Side-chain substitutions in a nanobody against a phage connector protein

The target was the phage gp6-like head-tail connector protein from Lactococcus.

Target sequence: MDLKEYKEQIKEKLEFLQEPQKPDDAAYMKHYEMVLDFVIDKVLNDVSLYTHIPIEEFPDSIFQTIVMLASNFIDSFGLINDEETNANQDIKEISEGDTKVVYADKRLRLQQSLSSSSINGNFTALLNSVRRLP

Starting nanobody, numbered sequentially: QVQLQESGGGLVQAGGSLRLSCAASGSISGISAMGWYRQAPGKQRELVAAIFRSGKTYYANSVKGRFTISRDNAANTVYLQMNSLKPEDTAVYYCNVDSITAGGYLYSYWGQGTQVTVSS

Predicted starting complex, target first:
Amino acid sequence: MDLKEYKEQIKEKLEFLQEPQKPDDAAYMKHYEMVLDFVIDKVLNDVSLYTHIPIEEFPDSIFQTIVMLASNFIDSFGLINDEETNANQDIKEISEGDTKVVYADKRLRLQQSLSSSSINGNFTALLNSVRRLP
Amino acid sequence: QVQLQESGGGLVQAGGSLRLSCAASGSISGISAMGWYRQAPGKQRELVAAIFRSGKTYYANSVKGRFTISRDNAANTVYLQMNSLKPEDTAVYYCNVDSITAGGYLYSYWGQGTQVTVSS
């Protein structure tokens, strides 16, 4: 399987399910794109861990489950269209050599999402049917 | 640790062109986006252009059609070609790299800035 193409197919479905509210705002769209990329990677890794299947060996039968898990994860944590995500944020600057590191509340939301599995009990029946023994 | 080295700023006449470069080095796993922001005196820093690994780009409305962002993924270098420059493009331009780690942390790295001055 071509992993880059697989991720692009997932992303096209997510763009349909999770339409951006501010498509003309370049800063918003940059964040939107970053969140989609992050969530796709997280769900692929979570499903791989759950099923014991390497991502490159995923059966075609779980593609739509992956898309739905990703869409539900975005909704559960308000990662794209929540008002808190769009609000002005406290910004912290830390200098390291010639480079500043700037924090924003978006990191807090992504960090909070890490503590939760993207595997939702409503979708486990199909995943269990393909799951490999450890 | 990400290190950013910017170049290409300077003084130019209105209607002229400049090309900014920024090389990113260090521990660069997980780069999601690279780009340029600018800040004029008394104004907030604003996004000028961003480019993703996929090649997808986003531009501020004020620069669409005049500025082109590109990247060399092998060199982790981002470029901003600025054509048809106007006095209102005068600002300090900052290279930006955004990274999301496997742990879900978003880190924004910024260069020191390079002055672009467009005289009438």
């Amino acid at each position: 399987m071509d992993l880059k193409e697989y991720k692009e197919q997932i992303k096209e479905k997510l763009e349909f399910l999770q339409e951006p509210q501010k498509p003309d705002d370049a800063a918003y769209m940059k964040h939107y794109e970053m969140v989609l990329d992050f969530v796709i990677d997280k769900v692929l890794n979570d499903v791989s861990l759950y099923t014991h299947i390497p991502i490159e060996e995923f059966p075609d039968s779980i593609f739509q489950t992956i898309v739905m898990l990703a869409s539900n994860f975005i909704d559960s944590f308000g990662l794209i269209n929540d008002e808190e995500t769009n609000a002005n944020q406290d910004i912290k600057e830390i200098s390291e050599g010639d480079t500043k590191v700037v924090y924003a509340d978006k990191r807090l939301r992504l960090q909070q999402s890490l503590s939760s599995s993207s595997i939702n009990g409503n979708f486990t029946a199909l995943l269990n049917s393909v799951r490999r023994l450890p | 640790q990400v290190q950013l080295q910017e170049s290409g700023g300077g003084l130019v006449q209105a209607g002229g062109s400049l090309r900014l470069s920024c090389a990113a080095s260090g521990s660069i796993s997980g780069i999601s986006a690279m780009g340029w922001y600018r800040q004029a005196p008394g104004k907030q820093r604003e996004l000028v252009a961003a480019i993703f690994r996929s090649g997808k780009t986003y531009y501020a409305n004020s620069v669409k059609g005049r500025f082109t962002i590109s990247r060399d993924n092998a060199a982790n270098t981002v470029y901003l070609q600025m054509n048809s420059l106007k006095p209102e493009d005068t600002a300090v331009y900052y290279c930006n790299v955004d990274s999301i780690t496997a742990g879900g942390y978003l880190y924004s790295y910024w260069g020191q800035g390079t002055q672009v001055t467009v005289s009438s």

All structures and binding effects here were computed, and would need confirming by experiment.

Mutant 1. Changing phenylalanine 52 to tyrosine, leucine 106 to isoleucine and serine 108 to alanine seemed to hurt predicted binding badly. Phe52 in CDR2 had rested against target Lys30, Glu33 and Met34, and Leu106 in CDR3 against Arg107, while Ser108 was peripheral. No reliable complex emerged, leaving the cause unclear.

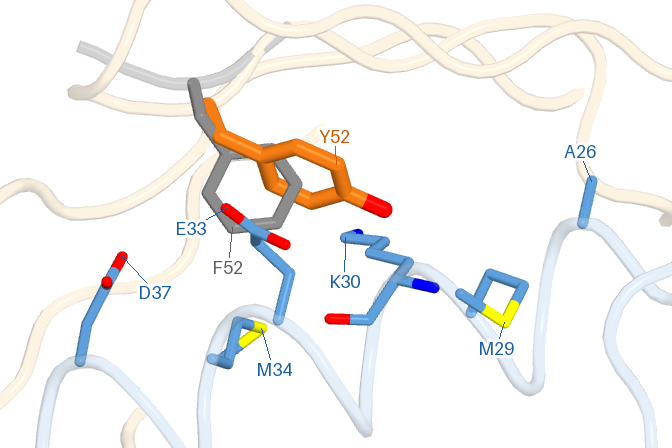
Phenylalanine 52 to tyrosine, overlaid on the earlier pose near target Lys30, Glu33 and Met34, with the old side chain gray, the new orange and target residues blue. Here and below, any dashes link polar atoms that lie close in one sampled model; a bond that most other predictions lack is treated as absent in the text.

Mutant 2. Alanine 50 to glycine, tyrosine 58 to tryptophan and tyrosine 109 to threonine appeared highly detrimental to predicted binding. Ala50 had touched target Lys30, Tyr58 had hydrogen-bonded to Glu33, and Tyr109 had met Thr99. The mutant could not be placed reliably; losing the Tyr58 hydroxyl may have contributed.

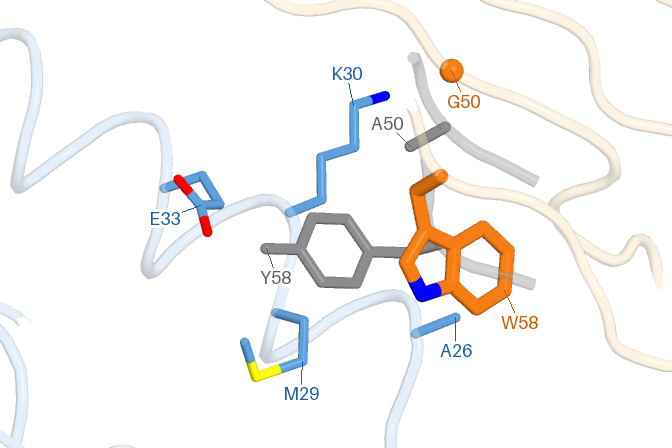
Tyrosine 58 to tryptophan and alanine 50 to glycine, near target Met29, Lys30 and Glu33.

Mutant 3. With methionine replacing phenylalanine 52, predicted affinity rose. Met52 kept the contacts with target Lys30, Glu33 and Met34, while binder Ala33 reached Met34, Tyr58 reached Ala26, and Arg53 formed a salt bridge with Asp41. A flexible chain may have let its neighbors settle closer than the ring did. This became the best design so far.

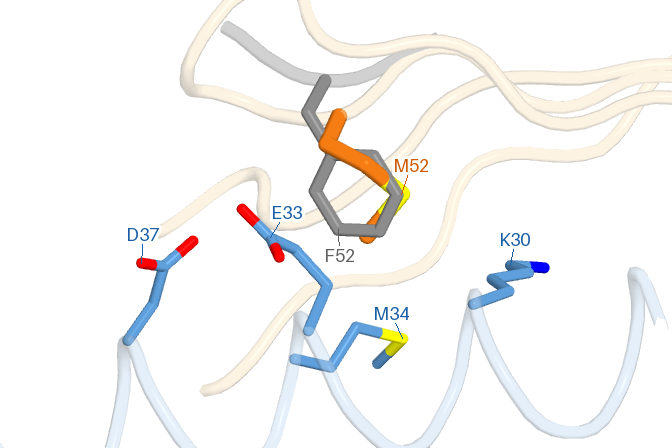
Phenylalanine 52 to methionine, beside target Lys30, Glu33 and Met34.

Mutant 4. Carrying isoleucine 28 to threonine, the binder was predicted to perform like the best design so far. Neither side chain at this CDR1 position touched the target consistently, which probably explained the tolerance. Ile28 stayed.

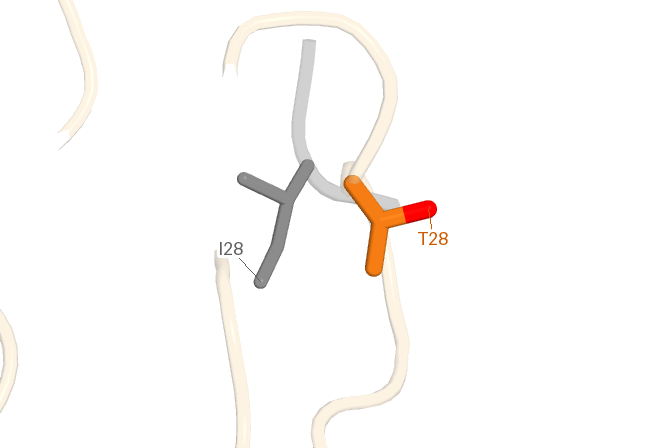
Isoleucine 28 to threonine, with the old binder overlaid on the new pose and no target residue nearby.

Mutant 5. Changing arginine 53 to valine, tyrosine 105 to arginine and leucine 106 to phenylalanine seemed to do little to predicted binding. Val53 lost the salt bridge to target Asp41, but Arg105 added contact with Tyr103, and Phe106 reached Leu110 while giving up a backbone hydrogen bond to Arg107. Gains and losses may have canceled, and none was kept.

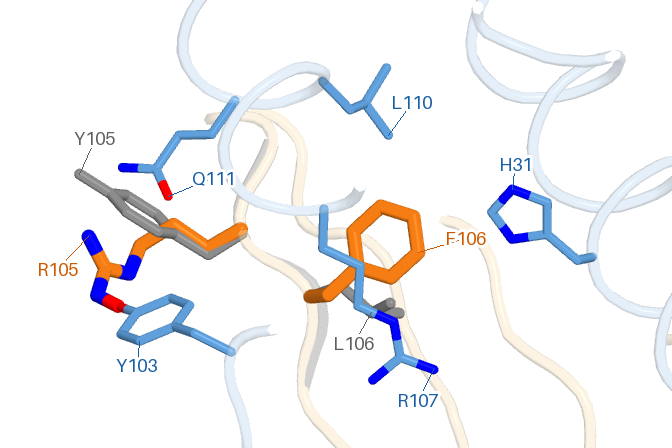
Leucine 106 to phenylalanine and tyrosine 105 to arginine near target Tyr103, Arg107, Leu110 and Gln111, with the old binder overlaid on the new pose.

Mutant 6. Methionine 52 to leucine, isoleucine 100 to valine and leucine 106 to isoleucine appeared detrimental to predicted binding. Leu52 lost target Lys30 and Met34, the shorter Val100 kept Phe38 but lost Leu110, and Ile106 only grazed the surface. All were still hydrophobic, suggesting that shape and reach mattered too.

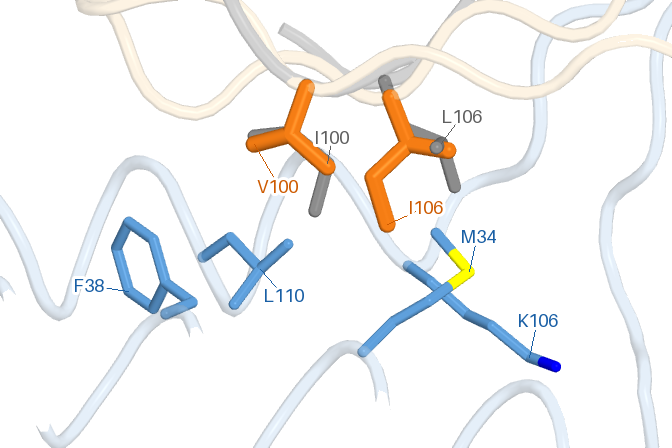
Leucine 106 to isoleucine and isoleucine 100 to valine near target Met34, Phe38 and Leu110, with the old binder overlaid on the new pose.

Mutant 7. With tyrosine 59 changed to leucine, predicted affinity stayed about where it was. Both side chains merely brushed target Ala26, so this CDR2 position probably contributed little. Tyr59 was retained.

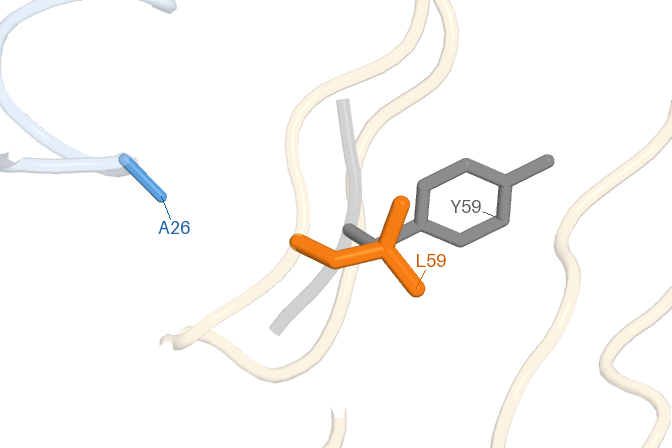
Tyrosine 59 to leucine, near target Ala26.

Mutant 8. Given arginine 53 to asparagine, tyrosine 59 to asparagine and isoleucine 100 to leucine, the binder roughly matched the best design so far in the predictions. Asn53 lost target Asp41, Asn59 remained peripheral, and Leu100 added Met34. In CDR1, Ile31 gained packing as Ser32 and Ala33 lost it. New packing may have offset the missing salt bridge, and the mutant was set aside.

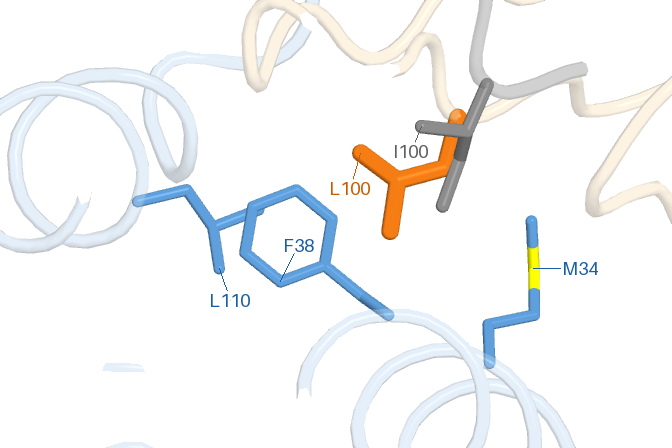
Isoleucine 100 to leucine near target Met34, Phe38 and Leu110, with the old binder overlaid on the new pose.

Mutant 9. The methionine 52 to tyrosine change seemed to hurt predicted binding severely. Contacts with target Lys30, Glu33 and Met34 gave way to an uncertain pose. Since phenylalanine had been accommodated, the added hydroxyl may have crowded the site, which could also explain mutant 1.

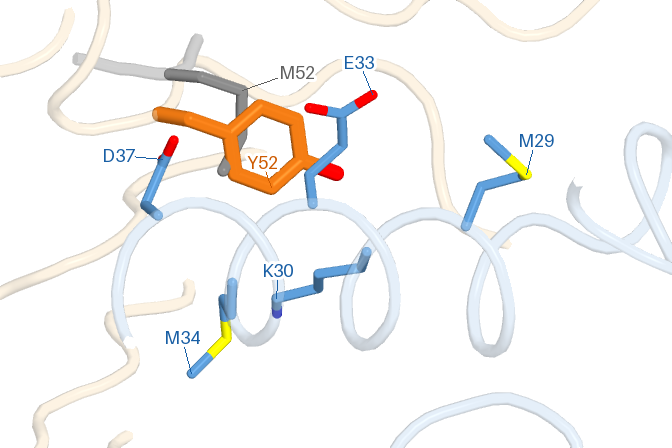
Methionine 52 to tyrosine, near target Lys30, Glu33 and Met34.

Mutant 10. Lysine 56 to arginine, isoleucine 100 to tryptophan and glycine 104 to proline appeared beneficial to predicted binding. Lys56 had only skimmed target Glu15 and Glu33; Arg56 formed salt bridges with both and with Glu8, plausibly through its broad guanidinium group. Trp100 kept Phe38 but lost Leu110, and Pro104 lay loosely by Gln111 and Leu114. All three were carried forward, their separate effects unknown.

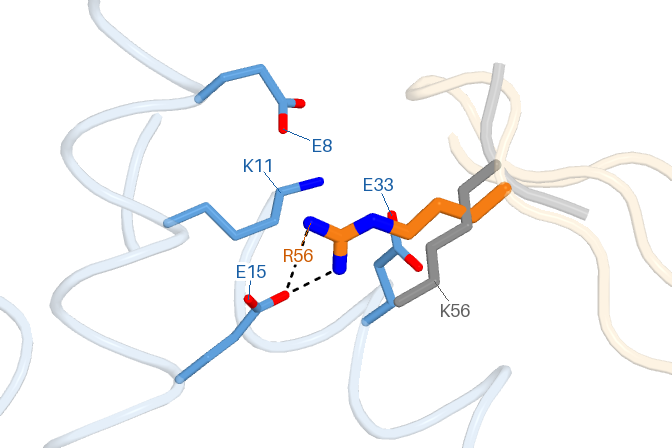
Lysine 56 to arginine, among target Glu8, Lys11, Glu15 and Glu33.

Mutant 11. With aspartate 98 changed to glutamate and tryptophan 100 to asparagine, predicted affinity rose. The pose shifted, and the longer Glu98 paired with target Arg107 where Asp98 had paired with Lys30. Asn100 kept Phe38 and added a hydrogen bond to Asp41. Binder Ser32 gained Phe38 packing and a hydrogen bond to Asp37. These gains apparently outweighed losses that included the bridges from Arg53 to Asp37 and Arg56 to Glu8. Both substitutions joined the best design so far.

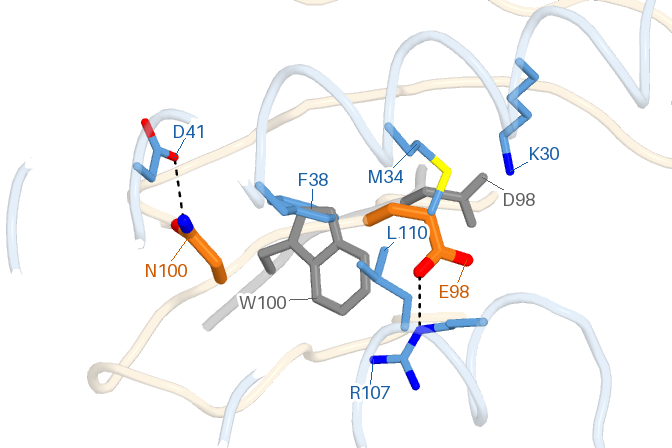
Aspartate 98 to glutamate and tryptophan 100 to asparagine, near target Lys30, Phe38, Asp41 and Arg107.

Mutant 12. Carrying glycine 30 to leucine, the binder was predicted to underperform the best design so far. Gly30 had grazed target Phe38, whereas Leu30 found no lasting partner, and binder Ser32 lost Met34 and Asp37. Glycine may have allowed the CDR1 shape that positioned Ser32.

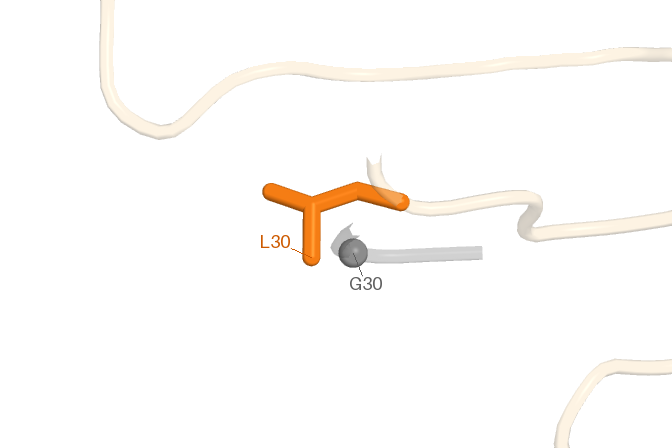
Glycine 30 to leucine, with no target residue close enough to draw.

Mutant 13. Changing arginine 53 to leucine and arginine 56 to glutamine seemed to hurt predicted binding greatly. This removed the charges facing target Asp41, Glu15 and Glu33, and no dependable pose remained. Earlier mutants had tolerated losing Arg53, so Arg56 was the likelier cause, though the pose had since shifted.

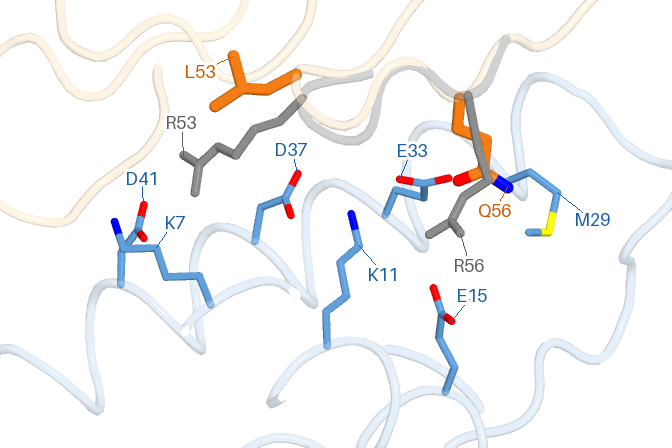
Arginine 53 to leucine and arginine 56 to glutamine, overlaid on the earlier pose near target Glu15, Glu33, Asp37 and Asp41.

Mutant 14. Methionine 52 to aspartate and arginine 56 to glutamate appeared strongly detrimental to predicted binding. Met52 had lain against target Lys30 and Glu33, and Arg56 had bridged Glu15 and Glu33. Placing acids beside those glutamates probably caused repulsion, and the modeled complex became unreliable.

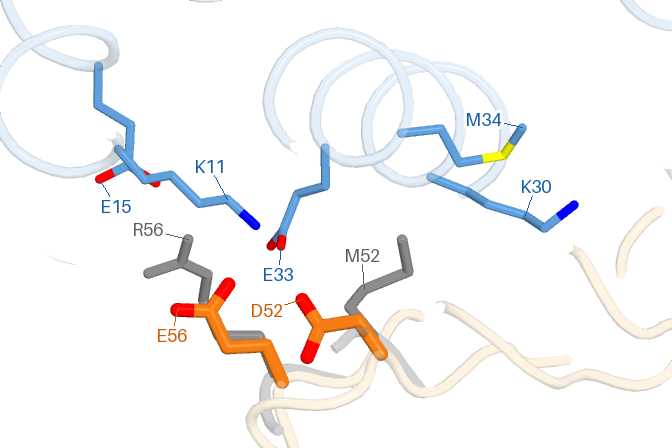
Methionine 52 to aspartate and arginine 56 to glutamate, overlaid on the earlier pose near target Glu15, Lys30 and Glu33.

Mutant 15. With leucine 106 changed to phenylalanine, predicted affinity fell. Leu106 had nestled among target Phe38, Arg107, Leu110, Gln111 and Leu114. Phe106 gained Met34, but of those kept only Phe38 and Leu110, and binder Ser32 lost Met34 and Asp37. The ring, tolerated alongside other changes in mutant 5, apparently fitted this pose less well.

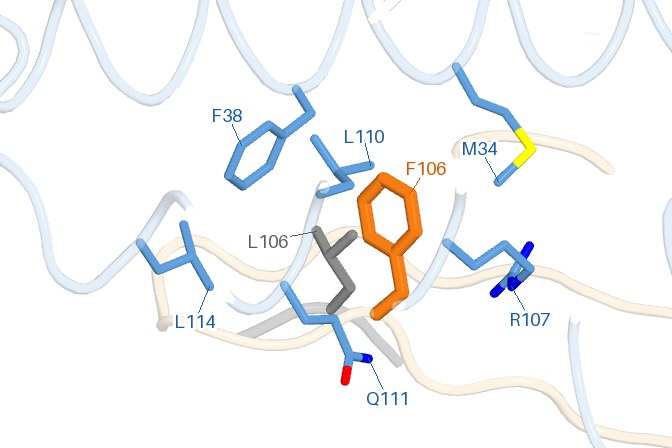
Leucine 106 to phenylalanine, among target Phe38, Arg107, Leu110, Gln111 and Leu114.

Mutant 16. Given methionine 52 to aspartate, arginine 56 to tyrosine and asparagine 96 to glutamate, the binder was predicted to fall far short of the best design so far. No convincing pose formed. Asn96 had hydrogen-bonded to target Lys30, and any attraction Glu96 offered was probably outweighed by losing Arg56's salt bridges and placing Asp52 near Glu33.

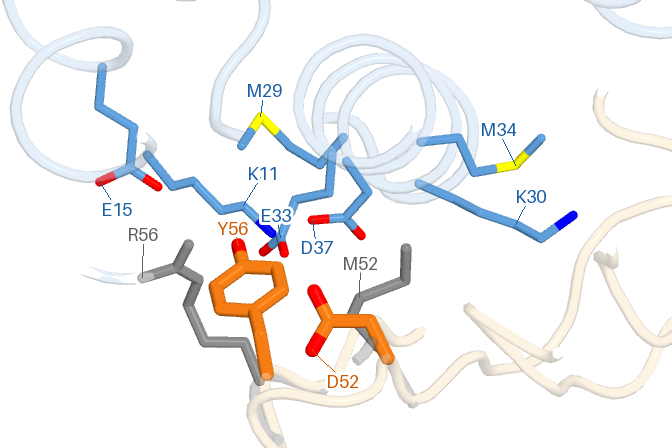
Arginine 56 to tyrosine and methionine 52 to aspartate, overlaid on the earlier pose near target Glu15, Lys30 and Glu33.

Mutant 17. Changing arginine 56 to lysine and serine 99 to methionine seemed to hurt predicted binding sharply. Lys56 bridged target Glu15 but not Glu33. Met99 lost Ser99's faint contact with Phe38, and binder Ser32 again lost Met34 and Asp37. Charge alone may not have sufficed at position 56, although Met99 could also have been responsible.

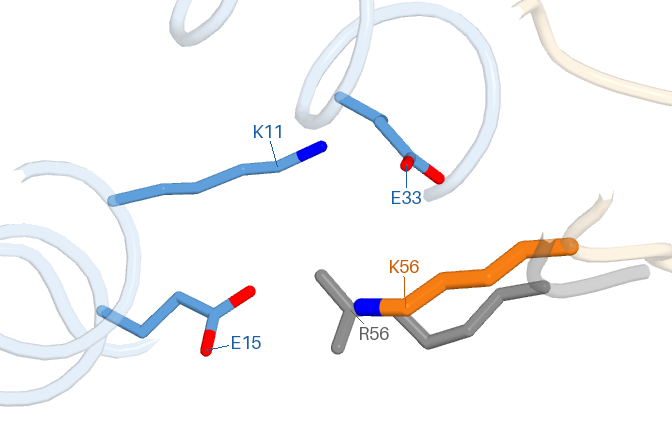
Arginine 56 to lysine, near target Lys11, Glu15 and Glu33.

Mutant 11 was the best overall, with far better predicted binding than the start and a confidently modeled interface. It carried Met52, Arg56, Glu98, Asn100 and Pro104.

Final sequence: QVQLQESGGGLVQAGGSLRLSCAASGSISGISAMGWYRQAPGKQRELVAAIMRSGRTYYANSVKGRFTISRDNAANTVYLQMNSLKPEDTAVYYCNVESNTAGPYLYSYWGQGTQVTVSS

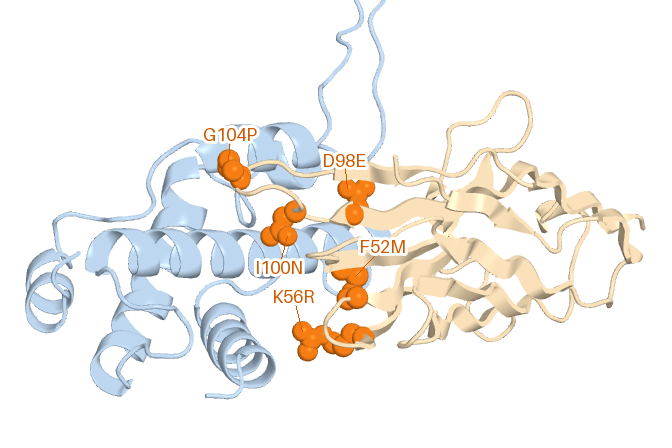
The final complex, with the target pale blue, the binder pale orange and side chains differing from the start as orange spheres.

The predictions favored a binder covering the target helix from Ala26 to Asp41. Its Lys30 took hydrogen bonds from binder Tyr37 and Asn96, and its Glu33 from Ser54 and Tyr58. Flexible, nonpolar methionine was preferred at binder position 52, and arginine at 56 to span target Glu15 and Glu33. Arg53 paired with target Asp41 but seemed more dispensable.

In CDR3, the predictions favored leucine at 106 against target Phe38, Leu110 and Leu114, with Pro104 alongside. Glutamate at 98 and asparagine at 100 were favored as a pair, meeting target Arg107 and Asp41. In CDR1, Gly30 appeared to support Ser32's hydrogen bond to target Asp37.

The predictions argued against tyrosine at 52, phenylalanine at 106 in the final pose, leucine at 30, and combinations that removed Arg56 or brought acids near target Glu33.